# A helical minibinder on an Xre/MbcA/ParS-like antitoxin domain

The surface covered by the binder was a largely hydrophobic patch, edged with lysine and arginine, where several of the target's helices met its N-terminal segment. The target was an antitoxin Xre/MbcA/ParS-like toxin-binding domain-containing protein from Marinobacter, possibly represented here by a single domain. All complexes were modeled, so the structures and binding outcomes are predictions rather than measurements.

Target sequence: MYLPPEISKFNFKSKLGYVALRAFFRICKDWNTTVDEQCRLLKVGLIELERLRKLPPEPLDRDKLVRIRCFVLTYKAMVAEHGSVAKANREMRAPRRAQPFVGKTPLQLMLNGGIIGIASACKALAGEVPEIEPPVAKAS

Starting binder, 71 residues: MSEEEELKEELFKILFEYAGEIDFLQFLDLLFFMGEVLAAFRGGVSKEAGVKSFRDYAEYLAKENKKRKKQ

The two are predicted to dock like this:
């Protein structure tokens, strides 16, 4: 993943926000999400989403960082389960019988359930859920 | 600057140093591991041990990526 060297000059929270957003948009591309789906995943409107896509480094609020961490964990877990990136990404839209999906796809649960649905899908697929407080384990 | 904030800055320096040498899955692994290093620090592991662990893992991932490209 390319990170412009000039980003290293920013403070920790701005660098984290930048890196998290770059990861989010790359995951969204791999999952073949629409702009509307991306808005729902991050709980933002269209104007804000496009601003975040072009954003120079600045801190990202806690809700967005928690969501993105769930997406990162889910992405990794799906690749581990399916053995290839291409299959893992297709399976994000494949119905699953087990709880909590009950016939829904992982992406459907995330899109329709808000932070609770995102956390539920993440726990089921990755076996863990980030603490509500931190991106990348930040608490204090 | 607190010792935890110093650790965070060191970890990001390493992340940026290696980001161009690893693929996206490796980058996500390293990013997740940064959280683990911070958690271990809060659990009593020294800053120096955390920085070393993080750098060692980043170097391992970069070596794995180079091996794949040589095949």
């Amino acid at each position: 993943m390319y990170l412009p060297p000039e980003i290293s000059k920013f403070n920790f929270k701005s660098k984290l926000g930048y890196v998290a957003l770059r990861a989010f948009f790359r995951i969204c591309k791999d999952w073949n999400t629409t702009v509307d789906e991306q808005c729902r995943l991050l709980k933002v409107g269209l104007i804000e989403l496009e601003r975040l896509r072009k954003l120079p480094p600045e801190p990202l609020d806690r809700d967005k960082l928690v969501r993105i961490r769930c997406f990162v964990l889910t992405y990794k877990a799906m690749v581990a389960e399916h053995g290839s990136v291409a299959k893992a990404n297709r399976e994000m839209r494949a119905p699953r019988r087990a709880q909590p999906f009950v016939g829904k796809t992982p992406l459907q649960l995330m899109l329709n359930g808000g932070i609770i649905g995102i956390a539920s899908a993440c726990k089921a697929l990755a076996g863990e859920v980030p603490e509500i407080e931190p991106p990348v384990a930040k608490a204090s | 600057m607190s010792e935890e904030e110093e650790l965070k800055e060191e970890l990001f320096k390493i992340l940026f140093e290696y980001a161009g040498e690893i693929d996206f899955l490796q980058f996500l692994d390293l990013l997740f591991f940064m959280g683990e290093v911070l958690a271990a620090f809060r659990g009593g592991v020294s800053k120096e041990a955390g920085v070393k662990s993080f750098r060692d893992y980043a170097e391992y991932l970069a070596k794995e990526n180079k091996k794949r490209k040589k095949q």

At the start, the binder's helix 1 lay along the target's N-terminal segment and Phe12, Lys15 and Leu16, while helix 2 reached from the target's Met1 and Val19 across to Val72, Tyr75 and Lys76. Each variant was made from, and compared with, the best design so far, called the template. Changes were always in the binder.

## The hydrophobic faces of the two helices

The A19I, L28D, G35W variant was set against the starting template, and its predicted binding was far inferior. Binder Ala19 had made a backbone hydrogen bond with target Met1 and touched Leu3. Binder Leu28 had rested against target Val72, Tyr75 and Lys76, whereas Gly35 had no steady partner. The variant had no reliable pose. Burying a charged aspartate in place of leucine was a plausible cost, but either of the bulkier replacements could also have interfered.

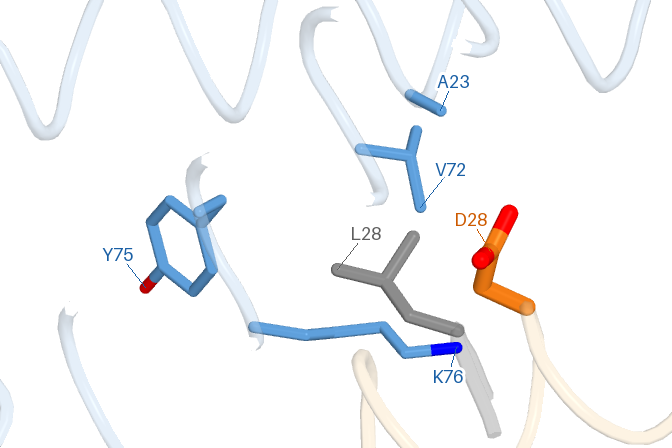
L28D near target Ala23, Val72, Tyr75 and Lys76, with the old side chain gray, the new one orange and target residues blue. Throughout, dashed lines are the polar contacts of just the one model drawn; some don't hold up in repeat predictions, and the text doesn't count them.

With E9F, F24M and F32W installed, the design was predicted to be an inferior binder. Binder Phe24 had nestled among target Met1, Ala23, Arg26, Ile27 and Tyr75, Phe32 had met target Leu73, and Glu9 had no lasting contact. No placement of the variant could be trusted. Flexible methionine may have filled the site less well than a ring, although the changes could not be separated.

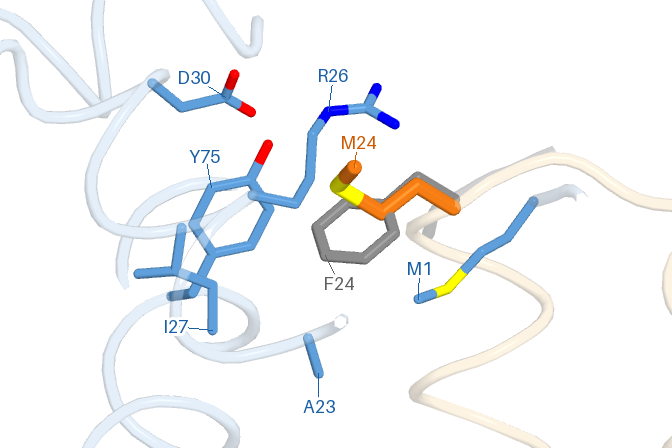
F24M, laid onto the template's pose, among target Met1, Ala23, Arg26, Ile27 and Tyr75.

Variant F12W left predicted affinity about level, and the template stayed. The binder's Phe12 had lain against the target's own Phe12, Lys15 and Leu16. Tryptophan kept target Lys15 and traded the others for Val19, while binder Phe32 picked up target Val72. The site apparently accepted a larger ring without rewarding it.

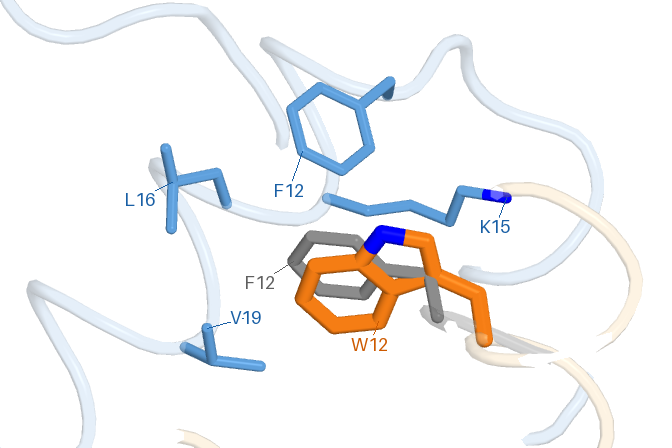
F12W beside target Phe12, Lys15, Leu16 and Val19.

When the F12Y, F24Y variant was compared with the template, its predicted binding was much poorer. Each change added a hydroxyl to a ring lying in mostly nonpolar surroundings, near target Leu16 and Ile27 respectively, and the pose became uncertain. A buried hydroxyl is costly unless it finds a hydrogen-bond partner, but this pair could not show which position objected.

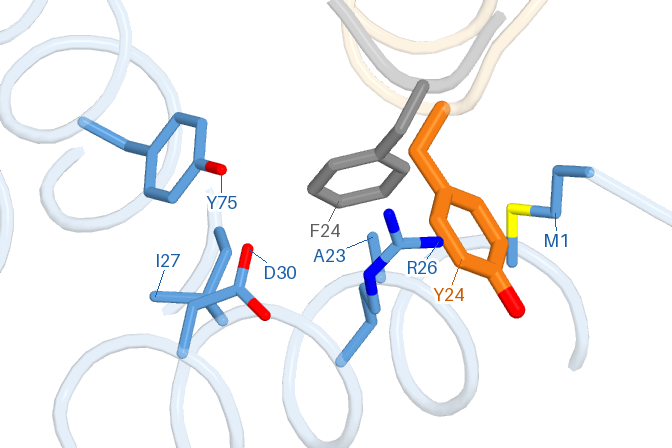
F24Y, overlaid on the template's pose, with target Met1, Ala23, Arg26, Ile27 and Tyr75.

With G35A in place, the model gave a roughly equivalent binder, which was not adopted. Neither glycine nor alanine held a steady contact from this helix 2 position. The pose shifted, bringing binder Phe32 against target Val72 and Lys76, without a clear benefit.

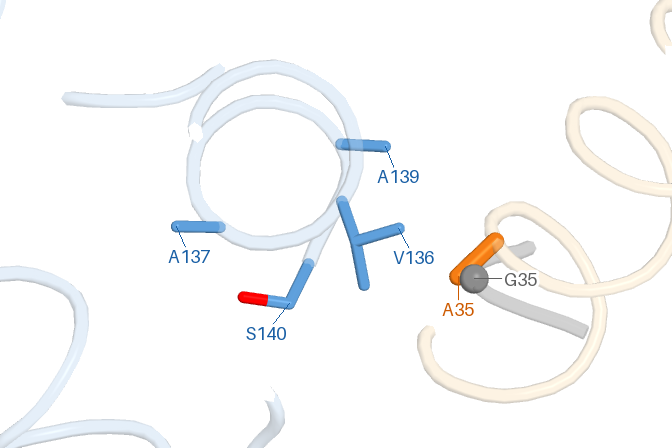
G35A with target Val136, Ala137, Ala139 and Ser140.

Variant F27E brought a loss of predicted affinity. Binder Phe27, on helix 2, had covered target Met1, Leu3 and Val19, and with glutamate there was no dependable pose. These nonpolar side chains presumably offered a carboxylate nothing in exchange for the water it would have to shed.

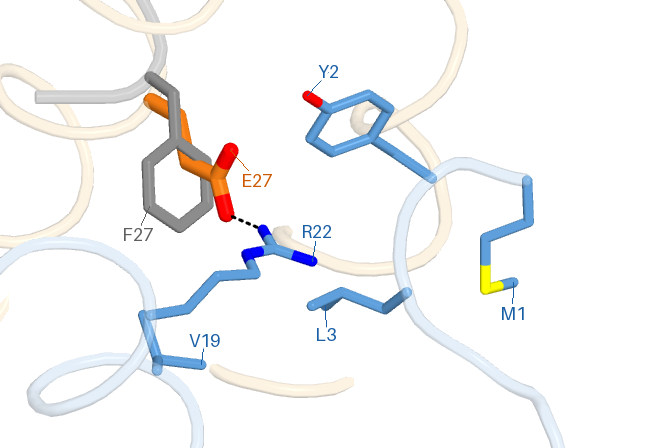
F27E near target Met1, Leu3, Val19 and Arg22.

The F24A variant, weighed against the template, was far weaker in predicted binding. Alanine removed the ring that had linked target Met1 with Ala23, Arg26, Ile27 and Tyr75, and the complex no longer settled convincingly. Because this change stood alone, it marked binder Phe24 as a likely anchor whose space a methyl group could not fill.

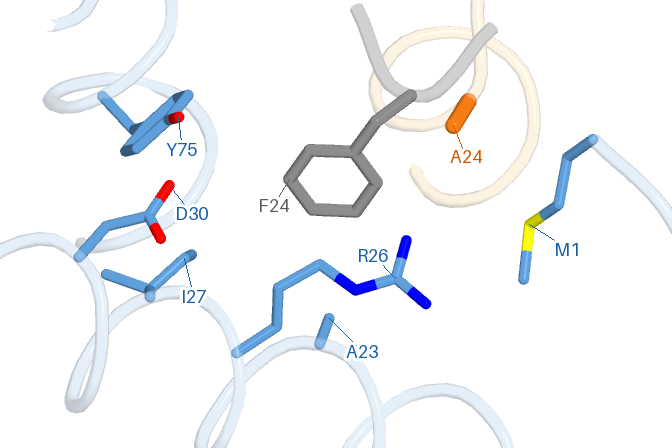
F24A among target Met1, Ala23, Arg26, Ile27 and Tyr75.

With F12Q installed, the design was expected to be a much inferior binder. The contacts with target Phe12, Lys15 and Leu16 gave way to an uncertain pose. Since tryptophan had been tolerated, the position seemed to need a broad hydrophobic face, which a flexible polar amide lacks.

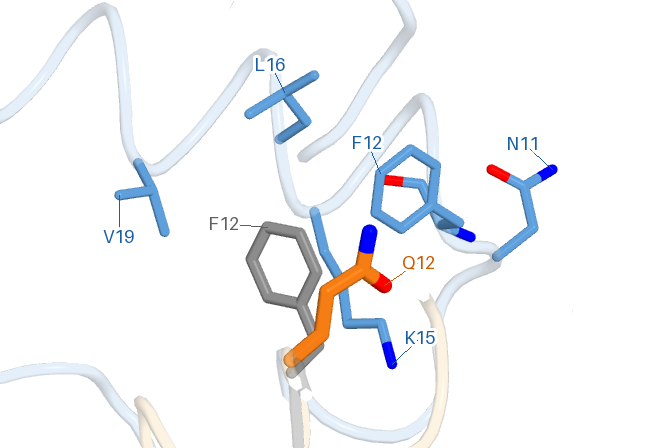
F12Q, placed on the template's pose, near target Phe12, Lys15, Leu16 and Val19.

## The polar rim and the target's N-terminus

Variant K8Q produced a predicted affinity gain and became the template. Lysine and glutamine both leaned on target Phe12 from helix 1, and a new backbone hydrogen bond appeared between binder Gly20 and target Met1. Removing a positive charge near target Lys15 may have helped, though the unchanged local contact did not explain the gain.

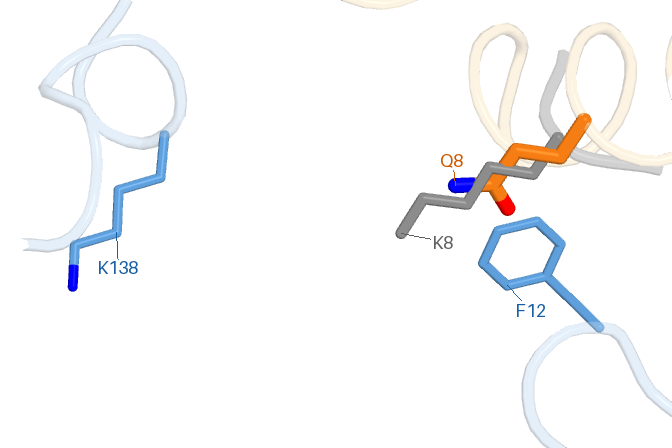
K8Q with target Phe12 and Lys138.

The I22F, D29Y variant was set against this new template, and its computed binding was far inferior. Binder Ile22, in the loop between the helices, had formed a backbone hydrogen bond with target Met1, and Asp29 had made a salt bridge with target Lys76. The variant found no credible pose. Either ring might have crowded its surroundings, and neither change was tested alone.

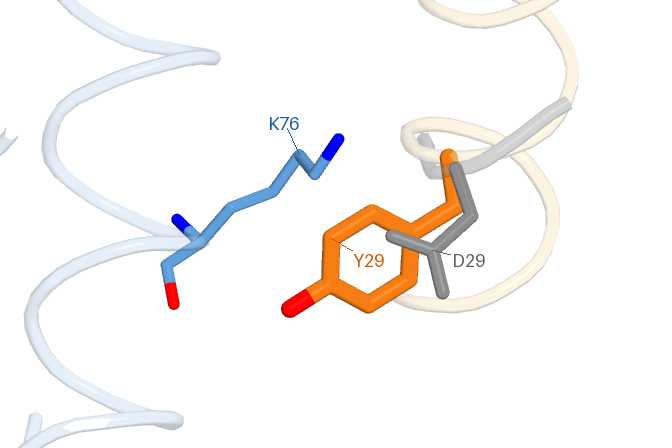
D29Y, laid onto the template's pose, beside target Lys76.

With F27W introduced, the design was predicted to be a weaker binder. Tryptophan retained target Met1 and Val19 but lost Leu3. Binder Phe16 gained target Val19, yet Ala19 lost target Leu3, and both Ala19 and Gly20 lost their backbone hydrogen bonds to target Met1. In this setting, the larger ring seemed to loosen the hold on the target's N-terminus.

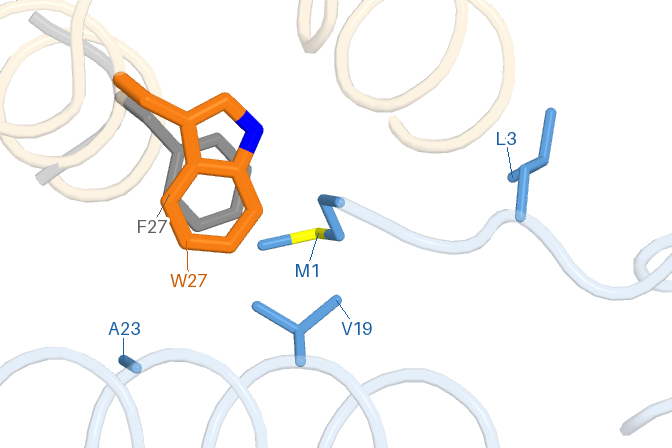
F27W among target Met1, Leu3, Val19 and Ala23.

Variant E36Q came out near parity in predicted affinity and was set aside. Binder Glu36, on helix 2, had only grazed target Arg69, and glutamine had no steady contact. That charge pairing evidently contributed little.

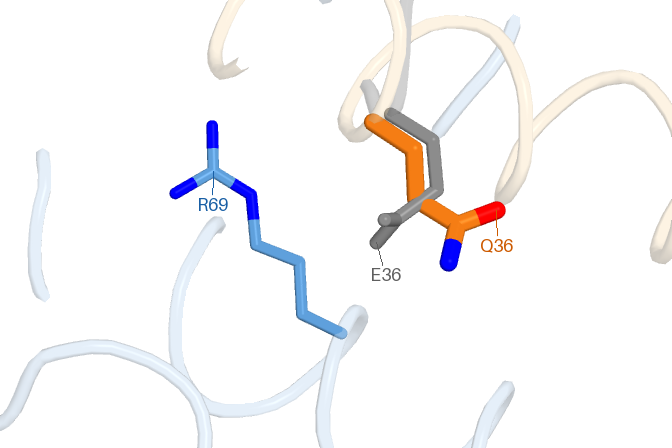
E36Q near target Arg69.

Against the same template, the F27W, F32V, E36D variant showed superior predicted binding, and all its changes were carried forward. Binder Trp27 now kept target Met1, Leu3 and Val19 and added Ala23. Val32 held target Leu73 but gave up Arg69, which Asp36 also no longer reached. Binder Ala19 and Asp29 gained packing against target Met1 and Lys76 respectively.

Since F27W alone had been unfavorable, its effect apparently depended on its companions. A smaller residue at 32 may have let helix 2 settle around the tryptophan, but the roles of F32V and E36D were not separated.

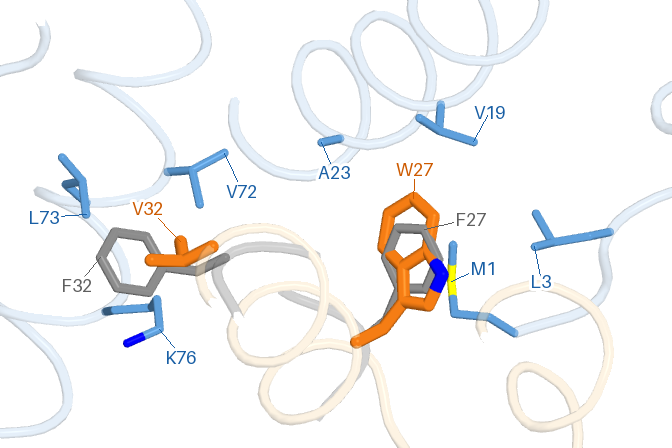
F27W and F32V with target Met1, Leu3, Val19, Ala23, Val72, Leu73 and Lys76.

With E9D installed, the model indicated an inferior binder. In this template, binder Glu9 formed a salt bridge with target Lys15, and aspartate preserved it. Elsewhere, binder Phe16 gained target Val19 while Ala19 lost its packing on target Met1. The shorter side chain may have tugged on helix 1, and aspartate also favors helices less than glutamate does, but the contacts gave no firm answer.

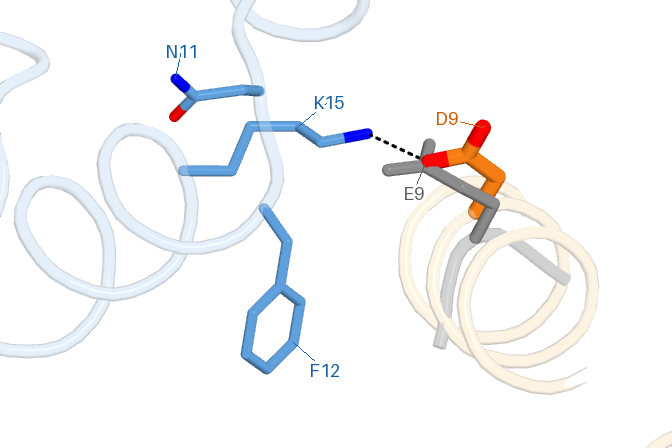
E9D beside target Asn11, Phe12 and Lys15.

Variant D29S raised predicted affinity and became the template. Binder Asp29 had both packed against target Lys76 and formed a salt bridge with it, whereas serine merely brushed it. The contacts alone did not explain the gain. One possibility is that the salt bridge had not repaid the cost of stripping water from the aspartate.

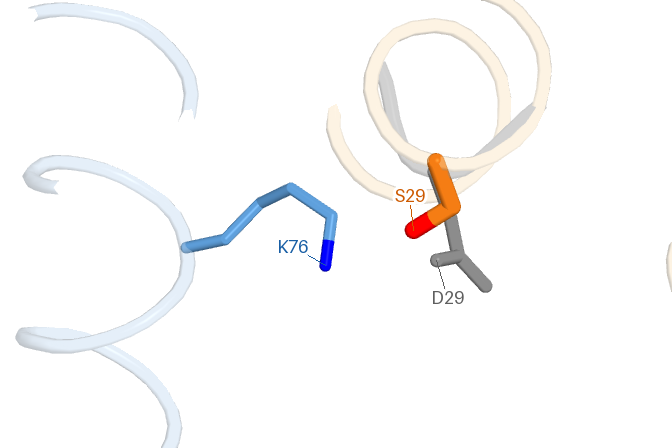
D29S beside target Lys76.

## The nonpolar core and its edges

The F12Y variant was compared with the updated template, and its predicted binding was far inferior. Binder Phe12 had been lying among target Phe12, Lys15, Leu16 and Val19, and tyrosine left no reliable pose. Size alone was an unlikely cause, since tryptophan had been accommodated earlier. More probably, the hydroxyl at the ring's tip pointed where it could neither fit nor find a partner.

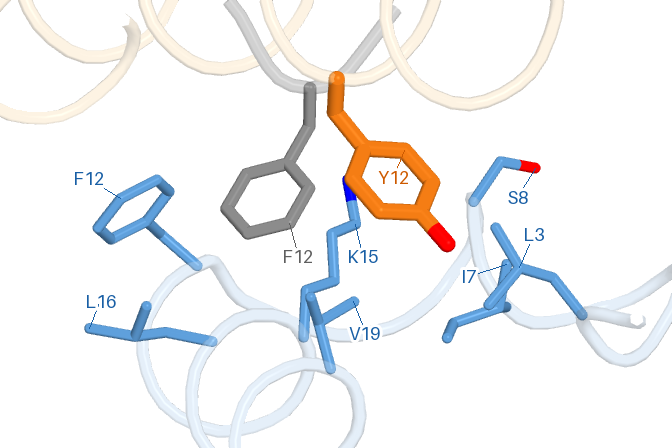
F12Y among target Leu3, Ile7, Ser8, Phe12, Lys15, Leu16 and Val19.

With L15F and R42Y installed, the design was predicted to be a superior binder, and both were kept. On helix 1, Leu15 had scarcely reached target Leu3 and Val19, whereas phenylalanine packed against both. On helix 2, Arg42 had no steady partner, whereas tyrosine met target Ala137. Binder Phe16 added target Ser8 and Lys15, and Trp27 formed a hydrogen bond to the backbone of target Met1, while Gly20 lost its own. Both new rings plausibly filled unused space, so neither could take sole credit.

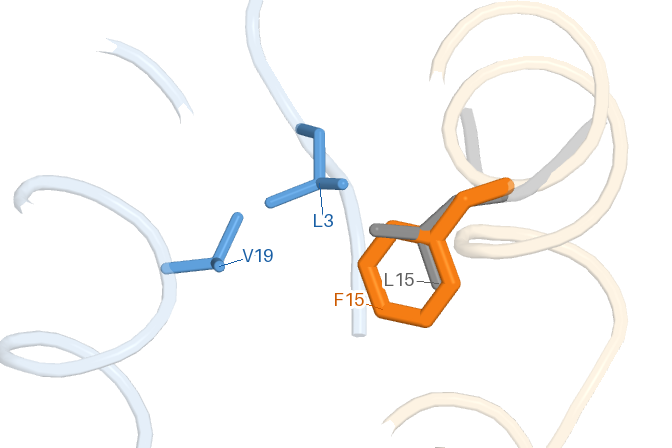
L15F against target Leu3 and Val19.

Variant L25V gave approximate parity in predicted affinity, leaving the template unchanged. Binder Leu25, on helix 2, had touched target Tyr75, Lys76 and Val79, while the shorter valine kept only Val79. Binder Trp27 also lost target Arg22. These contacts were apparently dispensable, a reminder that not every contact carries equal weight.

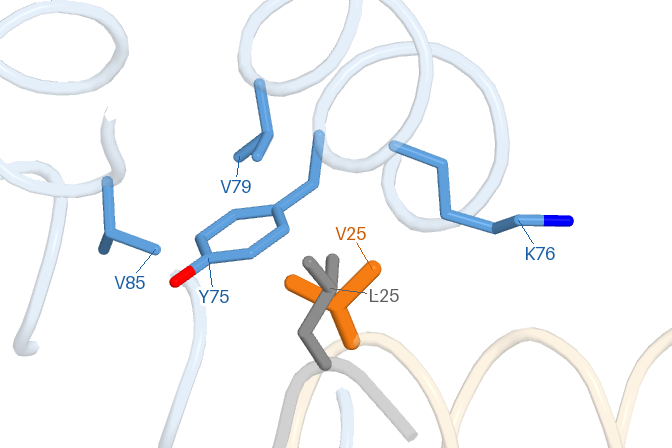
L25V near target Tyr75, Lys76, Val79 and Val85.

The F24H, S29T, V32A variant was set against the template, and its predicted binding was far poorer. Binder Phe24 had still occupied its site between target Met1, Ile27 and Tyr75. Ser29 by now made a hydrogen bond to target Lys76, and Val32 touched target Leu73 and Lys76. The variant could not be placed reliably. Given the F24A result, the smaller, more polar histidine was a likely contributor, although the other changes may have added to the loss.

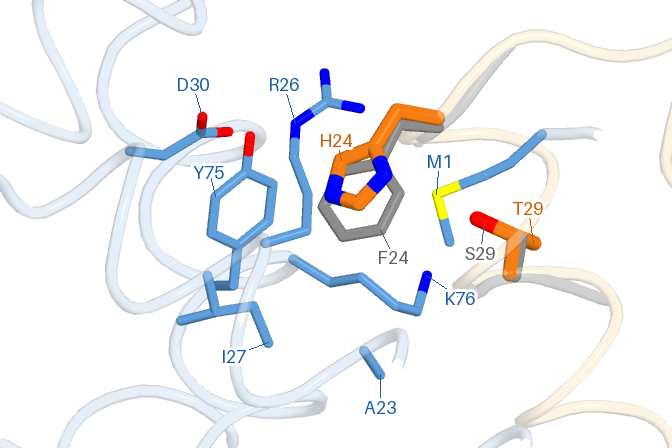
F24H and S29T, overlaid on the template's pose, with target Met1, Ala23, Arg26, Ile27, Tyr75 and Lys76.

## The whole interface

The best design carried K8Q, L15F, F27W, D29S, F32V, E36D and R42Y. It was predicted to bind far better than the starting design, with a confidently modeled interface.

Final binder: MSEEEELQEELFKIFFEYAGEIDFLQWLSLLVFMGDVLAAFYGGVSKEAGVKSFRDYAEYLAKENKKRKKQ

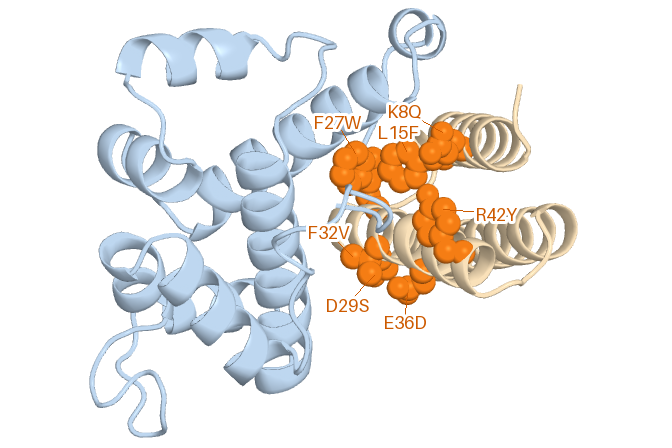
The final complex, with the target pale blue, the binder pale orange and side chains that differ from the start as orange spheres.

The predictions favored a binder built around hydrophobic rings: Phe12 against target Phe12, Lys15, Leu16 and Val19, and Phe24 among target Met1, Ala23, Arg26, Ile27 and Tyr75. Position 27 also called for a ring over target Met1 and Val19, with tryptophan favored only alongside F32V and E36D. Binder Phe15 and Phe16 covered target Leu3, Leu28 and Val32 lined the target helix bearing Leu73 and Lys76, and Tyr42 reached target Ala137, though their individual contributions were not isolated. The backbones of binder Ala19 and Ile22 held target Met1.

At the rim, the models preferred neutral glutamine at binder position 8, small polar serine at 29, and glutamate over aspartate at 9 for pairing with target Lys15. Positions 25, 35 and 36 tolerated conservative changes. The predictions argued against tyrosine or glutamine at 12, loss of the ring at 24, a negative charge at 27, and enlarging that ring without adjusting the rest of helix 2.